Q: An arginine sits on a strand of the target, with both an acidic and a basic binder side chain nearby. The target is the addiction module toxin RelE from the Parcubacteria group, and the binder is a 90-residue helical minibinder.

Target sequence: MIVLRTRQFTKKLPKLPPHIRVALAERLRLFTKEPRHLLLNDHALHGEWLHLRSINITGDYRLIYEVLDDGIVRLIDVDTHHNLYGS

Starting binder: QSKKLSPTQRAIYKIQKKKGKKAYEKGKKKGADPKILKELKKVLEKDDESEGEKLFILNLLLIAIFGIDPKDLEEEDEEYEKVVKKIKAQ

Co-folded model of the target and the binder:
């Protein structure tokens, strides 16, 4: 699996709480090895996020990504469920 | 030789290798964790295209945990945008 990131995603990294940053790295390591692992809760999004996908980083933090091609993904955003979806 | 990268995947790997070399040098200057730096150096020296995801994770660790300035890696994101545009134009 080849992983890219947007400028938006990169700019959020230093703004995350420290243990969220550690959890993010752990979940991304798991995602690259076992993308269907149950802890990730990988699923398609709908509506304004059509063609995007979500995985869980923690209880409330989510990673938003897109599939660009077979074996190529791009990380779009990371934030709390509330900040991403308004709830 | 279990996996053959596409031309697009190989182009992305080359960008990630370049980012990894820059992150390694910045991490040394910033005093990042020697274990992370040693692992990154091994991956860079192996130059194995199947290790691209490991390069990405090690670079992310240096940014997220060890205080590498994300500006040093954002410049290389423009190279990714060029590749993404090519993928989407197909």
């Amino acid at each position: 699996m080849i992983v890219l990131r947007t400028r938006q995603f990169t700019k959020k990294l230093p703004k995350l709480p420290p243990h969220i940053r550690v959890a993010l790295a752990e979940r991304l390591r798991l995602f690259t090895k076992e993308p269907r692992h149950l802890l990730l809760n990988d699923h398609a999004l709908h509506g304004e996020w059509l063609h995007l996908r979500s995985i869980n980083i923690t209880g409330d933090y989510r990673l938003i990504y897109e599939v660009l091609d077979d074996g190529i993904v791009r990380l779009i955003d990371v934030d709390t469920h509330h900040n991403l979806y308004g709830s | 030789q279990s996996k053959k990268l596409s031309p697009t995947q190989r182009a992305i790997y080359k960008i990630q290798k370049k980012k990894g070399k820059k992150a390694y040098e910045k991490g040394k200057k910033k005093g990042a964790d020697p274990k992370i730096l040693k692992e990154l150096k091994k991956v860079l020296e192996k130059d194995d295209e199947s290790e691209g995801e490991k390069l990405f994770i090690l670079n992310l660790l240096l940014i997220a945990i060890f205080g590498i300035d994300p500006k040093d890696l954002e410049e290389e994101d423009e190279e990714y945008e060029k590749v993404v545009k090519k993928i989407k134009a197909q």

How should I read the effects of mutating it?

A: Every structure and every effect on binding described here is computed rather than measured. Each mutant is compared with the working design, the best one so far.

Q: Binder I63 touches target L13, and I65 touches target V22. Would I63W/I65F, in helix 3, make it bind any differently?

A: No, essentially no differently, as predicted. W63 adds target T10 and F65 adds target R21, while binder P70 loses target P14. Larger rings seem to fit without net benefit, so the starting binder stays.

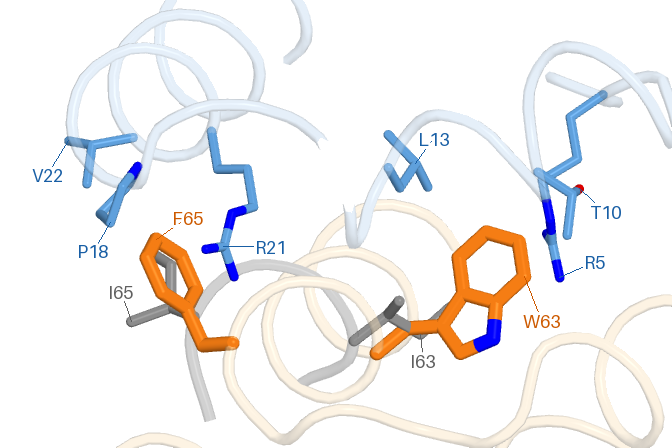
I63W/I65F near target T10, L13, R21 and V22, with old side chains gray, new ones orange and target residues blue. Here and below, any dashes link polar atoms that lie close in one sampled model; the description keeps to bonds found in a majority of the models.

Q: E74, in binder helix 4, grazes target K11. Were the binder to carry E74N, how would it fare?

A: Likely on par with the working design. N74 has no lasting contact, and binder P70 again loses target P14. The glutamate probably contributes little here.

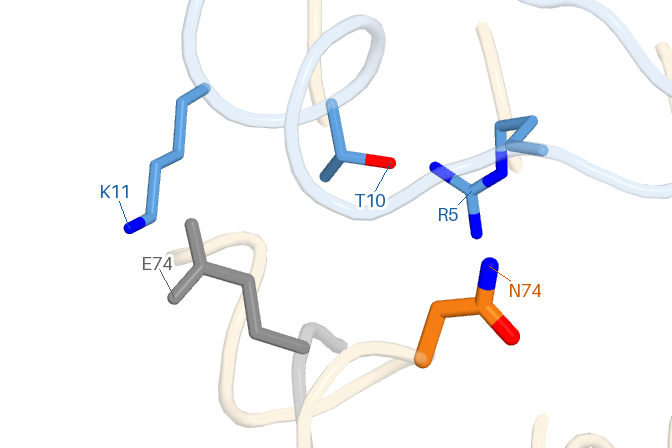
E74N with target R5, T10 and K11.

Q: Binder A64, in helix 3, rests against target R21 and hydrogen-bonds to it through its backbone. How does A64Y alter the interaction?

A: It leaves the predicted interaction unaltered. Y64 keeps both contacts and reaches target L13, which binder I63 loses, so it may be an even trade. Binder T8 also meets target I72.

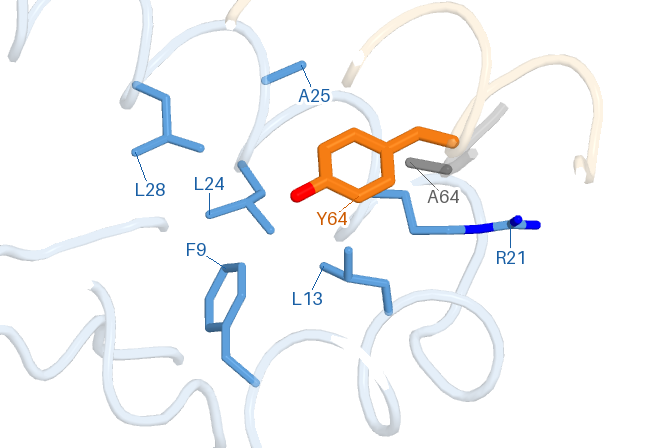
A64Y among target F9, L13, R21, L24, A25 and L28.

Q: Binder I57, in helix 3, lies against target L28 and R29. Is I57Q expected to raise or lower affinity?

A: It is expected to do neither. The mutant cannot be placed reliably on the target, so what the glutamine touches is unknown.

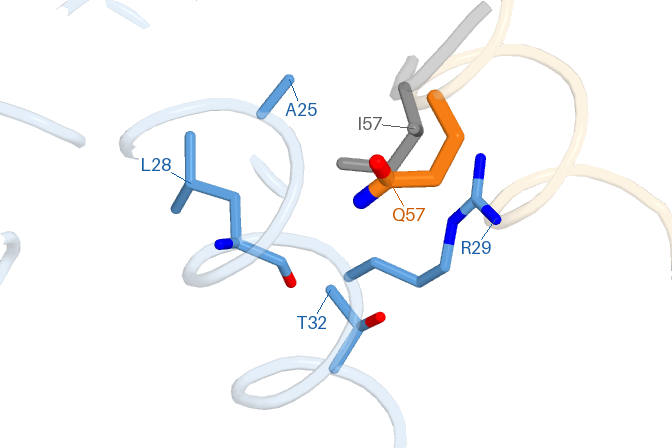
I57Q with target A25, L28, R29 and T32.

Q: In binder helix 4, L73 skims target R5, and V84 contacts target L68 and R74. Is L73I/V84I worse at binding?

A: No, it is predicted to be comparable. I73 stays marginal and I84 adds target L4, but salt bridges from binder D77 and K88 to target R5 and E66 disappear. The gain and losses may cancel.

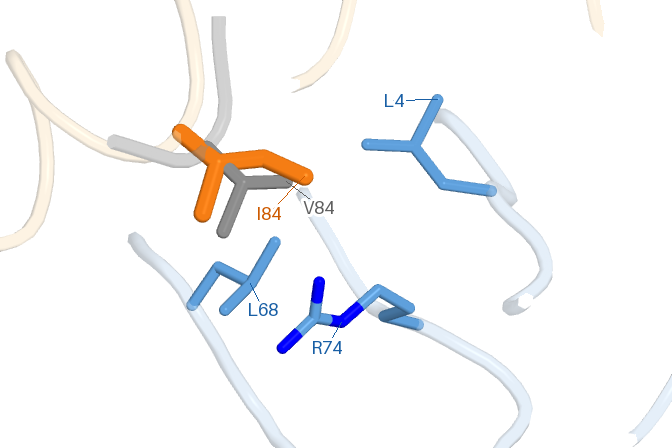
V84I with target L4, L68 and R74.

Q: Would I57D/V84N change binding? It replaces the binder side chains facing target L28 and R29, and L68 and R74.

A: Yes, the mutant is predicted to bind more weakly. Its pose is uncertain, so there are no contacts to read. Polar groups plausibly suit these two leucine patches poorly, but neither mutation can be blamed alone, and glutamine at 57 is tolerated.

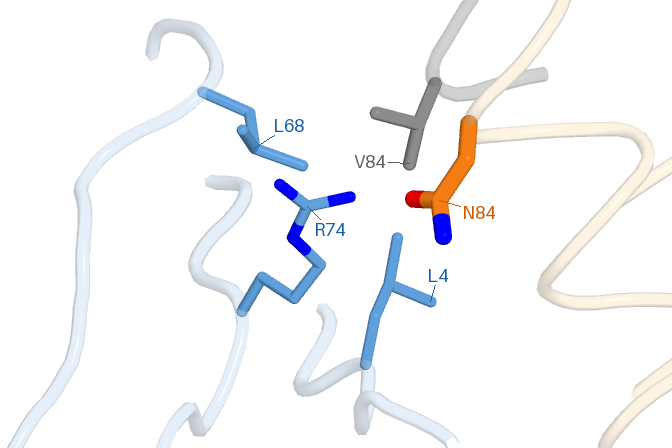
V84N with target L4, L68 and R74.

Q: Binder I87, late in helix 4, sits against target L68 and I72. How would I87Y fare?

A: Likely on par with the working design, which is still the starting binder. The modelled pose is too doubtful to explain why.

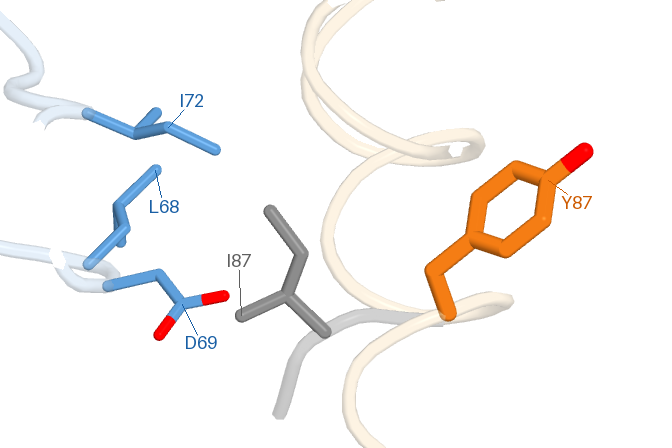
I87Y, laid onto the earlier design's pose, near target L68, D69 and I72.

Q: Binder I12, in helix 1, contacts target I2, L4 and I72, while I65 touches target V22. What does I12L/I65G do to the interaction?

A: The predicted interaction is enhanced, and this becomes the working design. L12 keeps the same partners, and G65 only brushes target R21. Binder T8 gains target I72, Q9 hydrogen-bonds to the backbone of target G71, and P70 loses target P14. Helix 1 may sit better against the strands, though the two mutations cannot be separated.

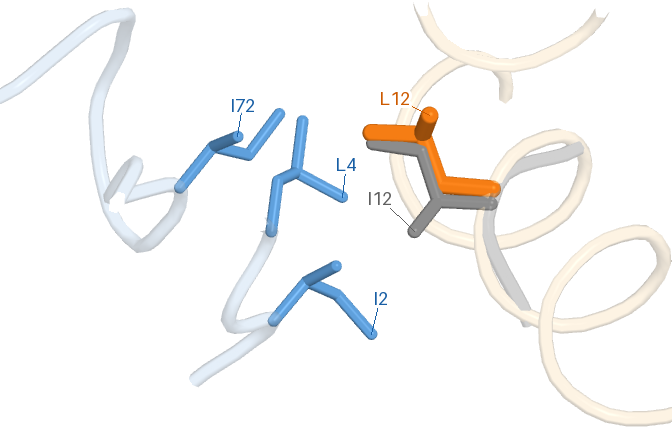
I12L with target I2, L4 and I72.

Q: Binder G52, in helix 3, makes no consistent target contact. Is G52A expected to enhance or reduce affinity?

A: It is expected to enhance it, and is carried forward. A52 lightly touches target M1 and I2, and binder L5 also reaches I2. Alanine favors a helix more than glycine does, so a steadier helix 3 may matter as much as these contacts.

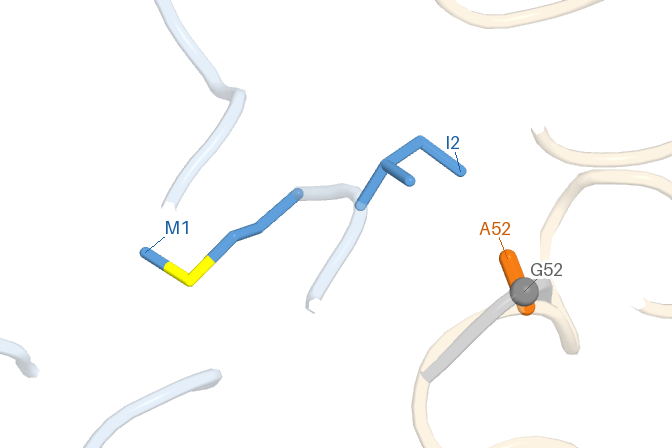
G52A with target M1 and I2.

Q: Binder E53 now touches target M1 and T32 and hydrogen-bonds to the M1 backbone, while A64 touches target L13 and R21. Is E53N/A64G worse at binding?

A: No, the two designs are comparable in the predictions, and the working design stays. N53 keeps the hydrogen bond and T32, and G64 keeps only its backbone bond to R21. The lost nonpolar contacts appear dispensable.

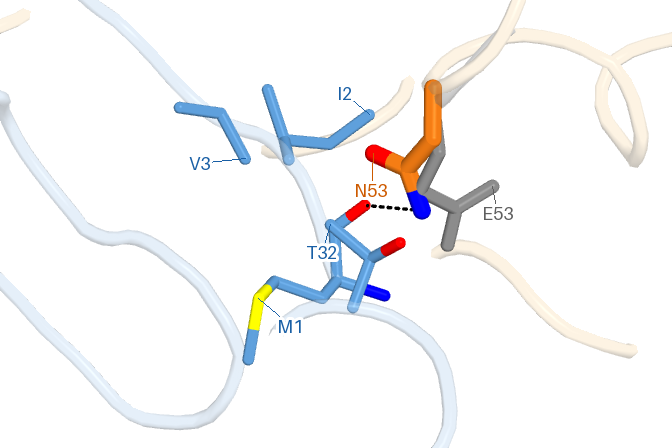
E53N with target M1, I2, V3 and T32.

Q: Would A64E, at that same binder alanine beside target L13 and R21, make a difference?

A: Yes, modelled binding is weaker. E64 touches both residues but loses the backbone bond, while binder F56 loses target L4 and R5, and L5 loses target I2. Since tyrosine and glycine are tolerated, the likelier problem is charge beside a hydrophobic patch rather than size, despite the nearby arginine.

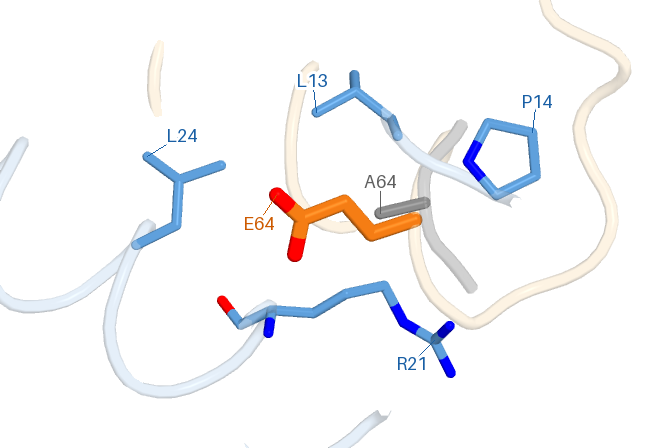
A64E among target L13, P14, R21 and L24.

Q: Binder Q9, in helix 1, lies on target I2 and I72 and bonds to the G71 backbone. P70, in helix 4, touches target T10. How would Q9Y/P70Q fare?

A: Likely far worse than the working design. Y9 spreads over target M1, I2, G71 and I72, moving its hydrogen bond to the M1 backbone, and Q70 just grazes target K11. Binder L5 and T8 lose their contacts, though others form, including a salt bridge from binder E76 to target R5. The ring may unseat helix 1, or losing proline may loosen helix 4.

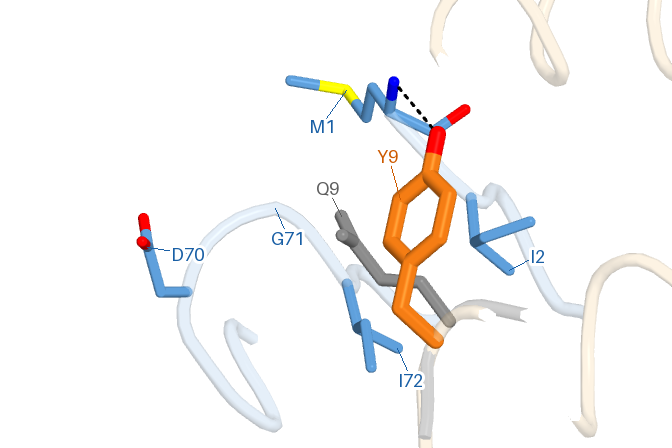
Q9Y with target M1, I2, D70, G71 and I72.

Q: In the working design, binder E74 now forms a salt bridge with target R7. How does E74W alter the interaction?

A: The predicted interaction is greatly diminished. W74 gives up the bridge and lies against target R5, T10 and L13. Among other shifts, binder F56 trades target L4 for L28, and L60 loses target F9. Asparagine here is neutral in the starting binder, so bulk disturbing the central contacts seems a likelier cause than lost charge.

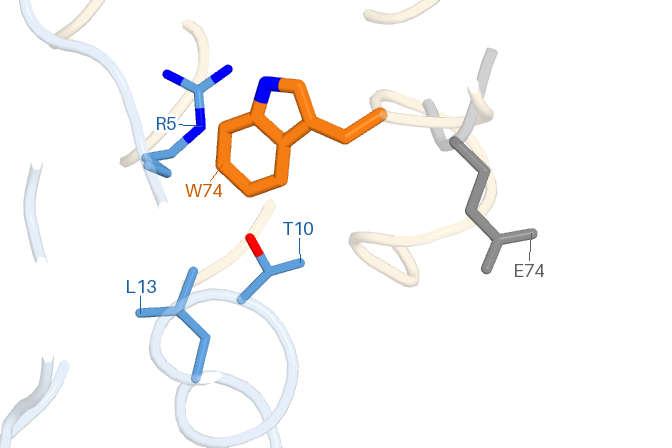
E74W near target R5, T10 and L13, with the old binder laid onto the new pose.

Q: Binder K19, in helix 1, sits close to target R5, another positive charge. Is K19Q expected to enhance or reduce affinity?

A: It is expected to enhance it, and joins the working design. Q19 hydrogen-bonds to R5, although binder L5 loses target I2. The neutral amide probably turns a repulsion into a favorable contact.

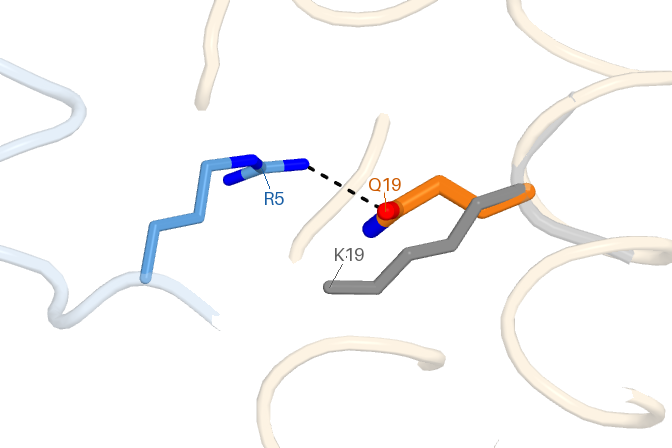
K19Q beside target R5.

Q: Binder F66, in the loop after helix 3, has no stable contact with the target. Is F66K worse at binding?

A: No, it is predicted to be far better, and it is kept. K66 rests against target P14, which binder I63 now reaches too. Lysine offers a nonpolar stem with a tip that can stay in water, which may help the loop settle. These modest contacts do not fully explain so large a gain.

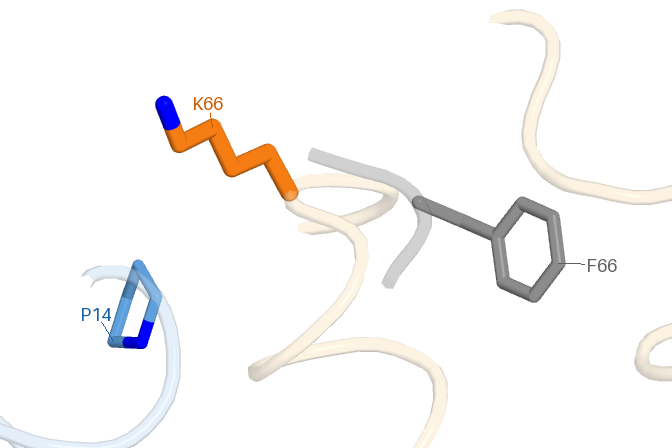
F66K beside target P14.

Q: Binder L61, in helix 3, contacts target R21 and A25. Would L61Y bind any differently?

A: Yes, more weakly, according to the prediction. Y61 keeps A25 and hydrogen-bonds to target R29, and binder E74 pairs with target R7. However, binder F56, L60 and I63 lose target L4, F9 and P14, respectively. The larger ring may nudge helix 3 out of its close fit.

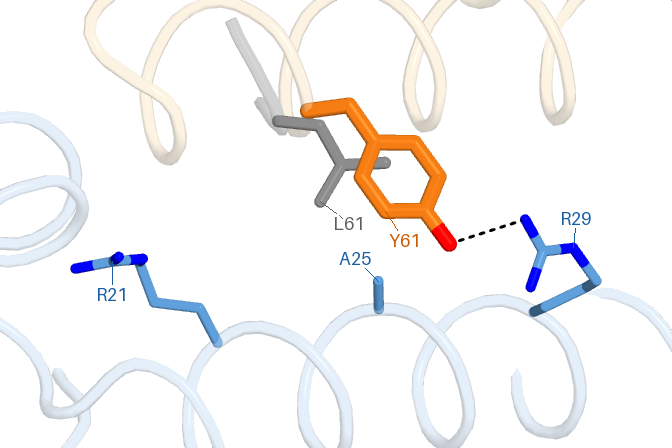
L61Y with target R21, A25 and R29.

Q: Binder F56 covers target V3, L4, R5 and L75, and its neighbor I57 meets target L28 and R29. Were the binder to carry F56I/I57S, how would it fare?

A: Likely far worse. I56 retains only V3, while S57 touches target A25 and hydrogen-bonds to R29. Binder E53 lets go of target M1, and a few gains elsewhere do not compensate. Shrinking two adjacent hydrophobic side chains probably hollows out the interface, though their shares are unknown.

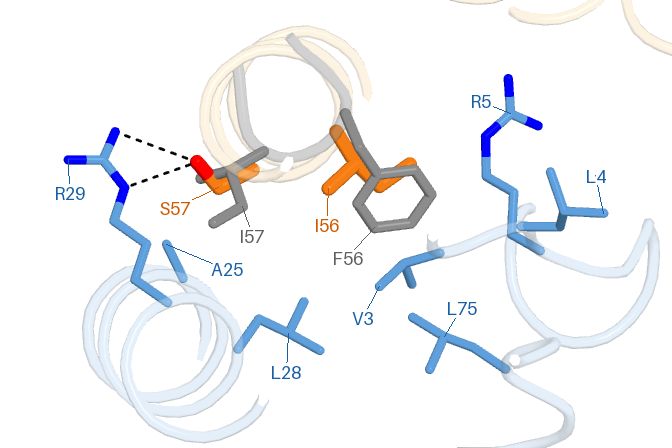
F56I/I57S among target V3, L4, R5, A25, L28, R29 and L75.

Q: Binder A64 still touches target L13 and R21, with its backbone bond to R21, and Y80 in helix 4 lies on target L4. Is A64G/Y80I worse at binding?

A: No, computed binding is comparable, so the working design stays. I80 keeps L4, while G64 loses the alanine's contacts and only skims target P14. Binder T8 and K66 lose contacts as Q16, I63 and P70 gain them, which may even things out.

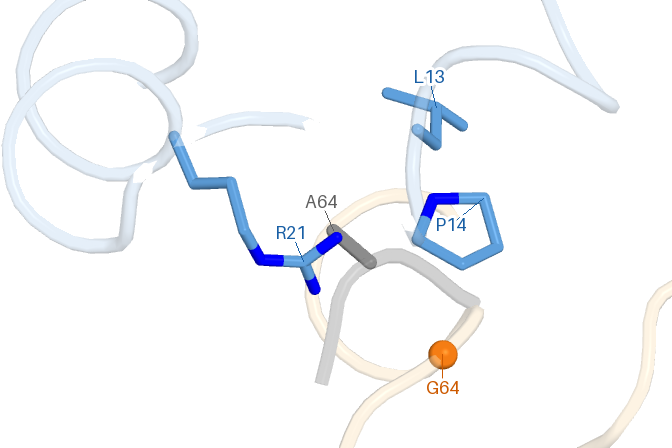
A64G with target L13, P14 and R21.

Q: Which design comes out best overall?

A: The one carrying I12L/K19Q/G52A/I65G/F66K. It is predicted to bind far better than the starting binder, and its interface is modelled with confidence.

Its sequence: QSKKLSPTQRALYKIQKKQGKKAYEKGKKKGADPKILKELKKVLEKDDESEAEKLFILNLLLIAGKGIDPKDLEEEDEEYEKVVKKIKAQ

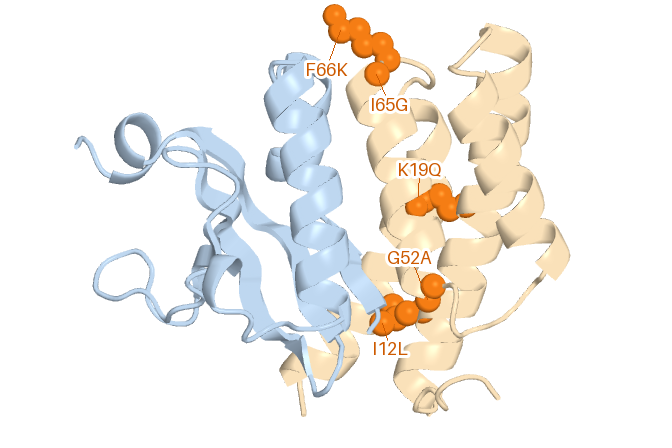
The whole final complex, with the target pale blue, the binder pale orange and side chains that differ from the start as orange spheres.

Q: What does this target want from a binder?

A: The predictions favor hydrophobic cover across its strands and helices. In binder helix 3, aromatic F56 spans target V3, L4, R5 and L75, while aliphatic I57, L60, L61 and I63 cover the helical face around target L13, A25 and L28. Binder L12, Y80, V84 and I87 cover the strand patch of target I2, L4, L68 and I72.

Around that core, they favor matched polar partners. Target R5 takes a neutral amide at binder position 19 and an acid at 77. Binder Q9 and E53 bond to the target backbone, and E81 and K88 pair with target R74 and E66. Alanine is preferred to glycine at binder position 52 and lysine to phenylalanine at 66, while L12 and G65 are favored as a pair.

On the binder, they disfavor a positive charge at 19, glutamate at 64, tyrosine at 61 and tryptophan at 74, along with the pairs F56I/I57S, I57D/V84N and Q9Y/P70Q. A larger side chain or a new hydrogen bond is not enough to improve predicted binding, especially when the existing hydrophobic fit is disturbed.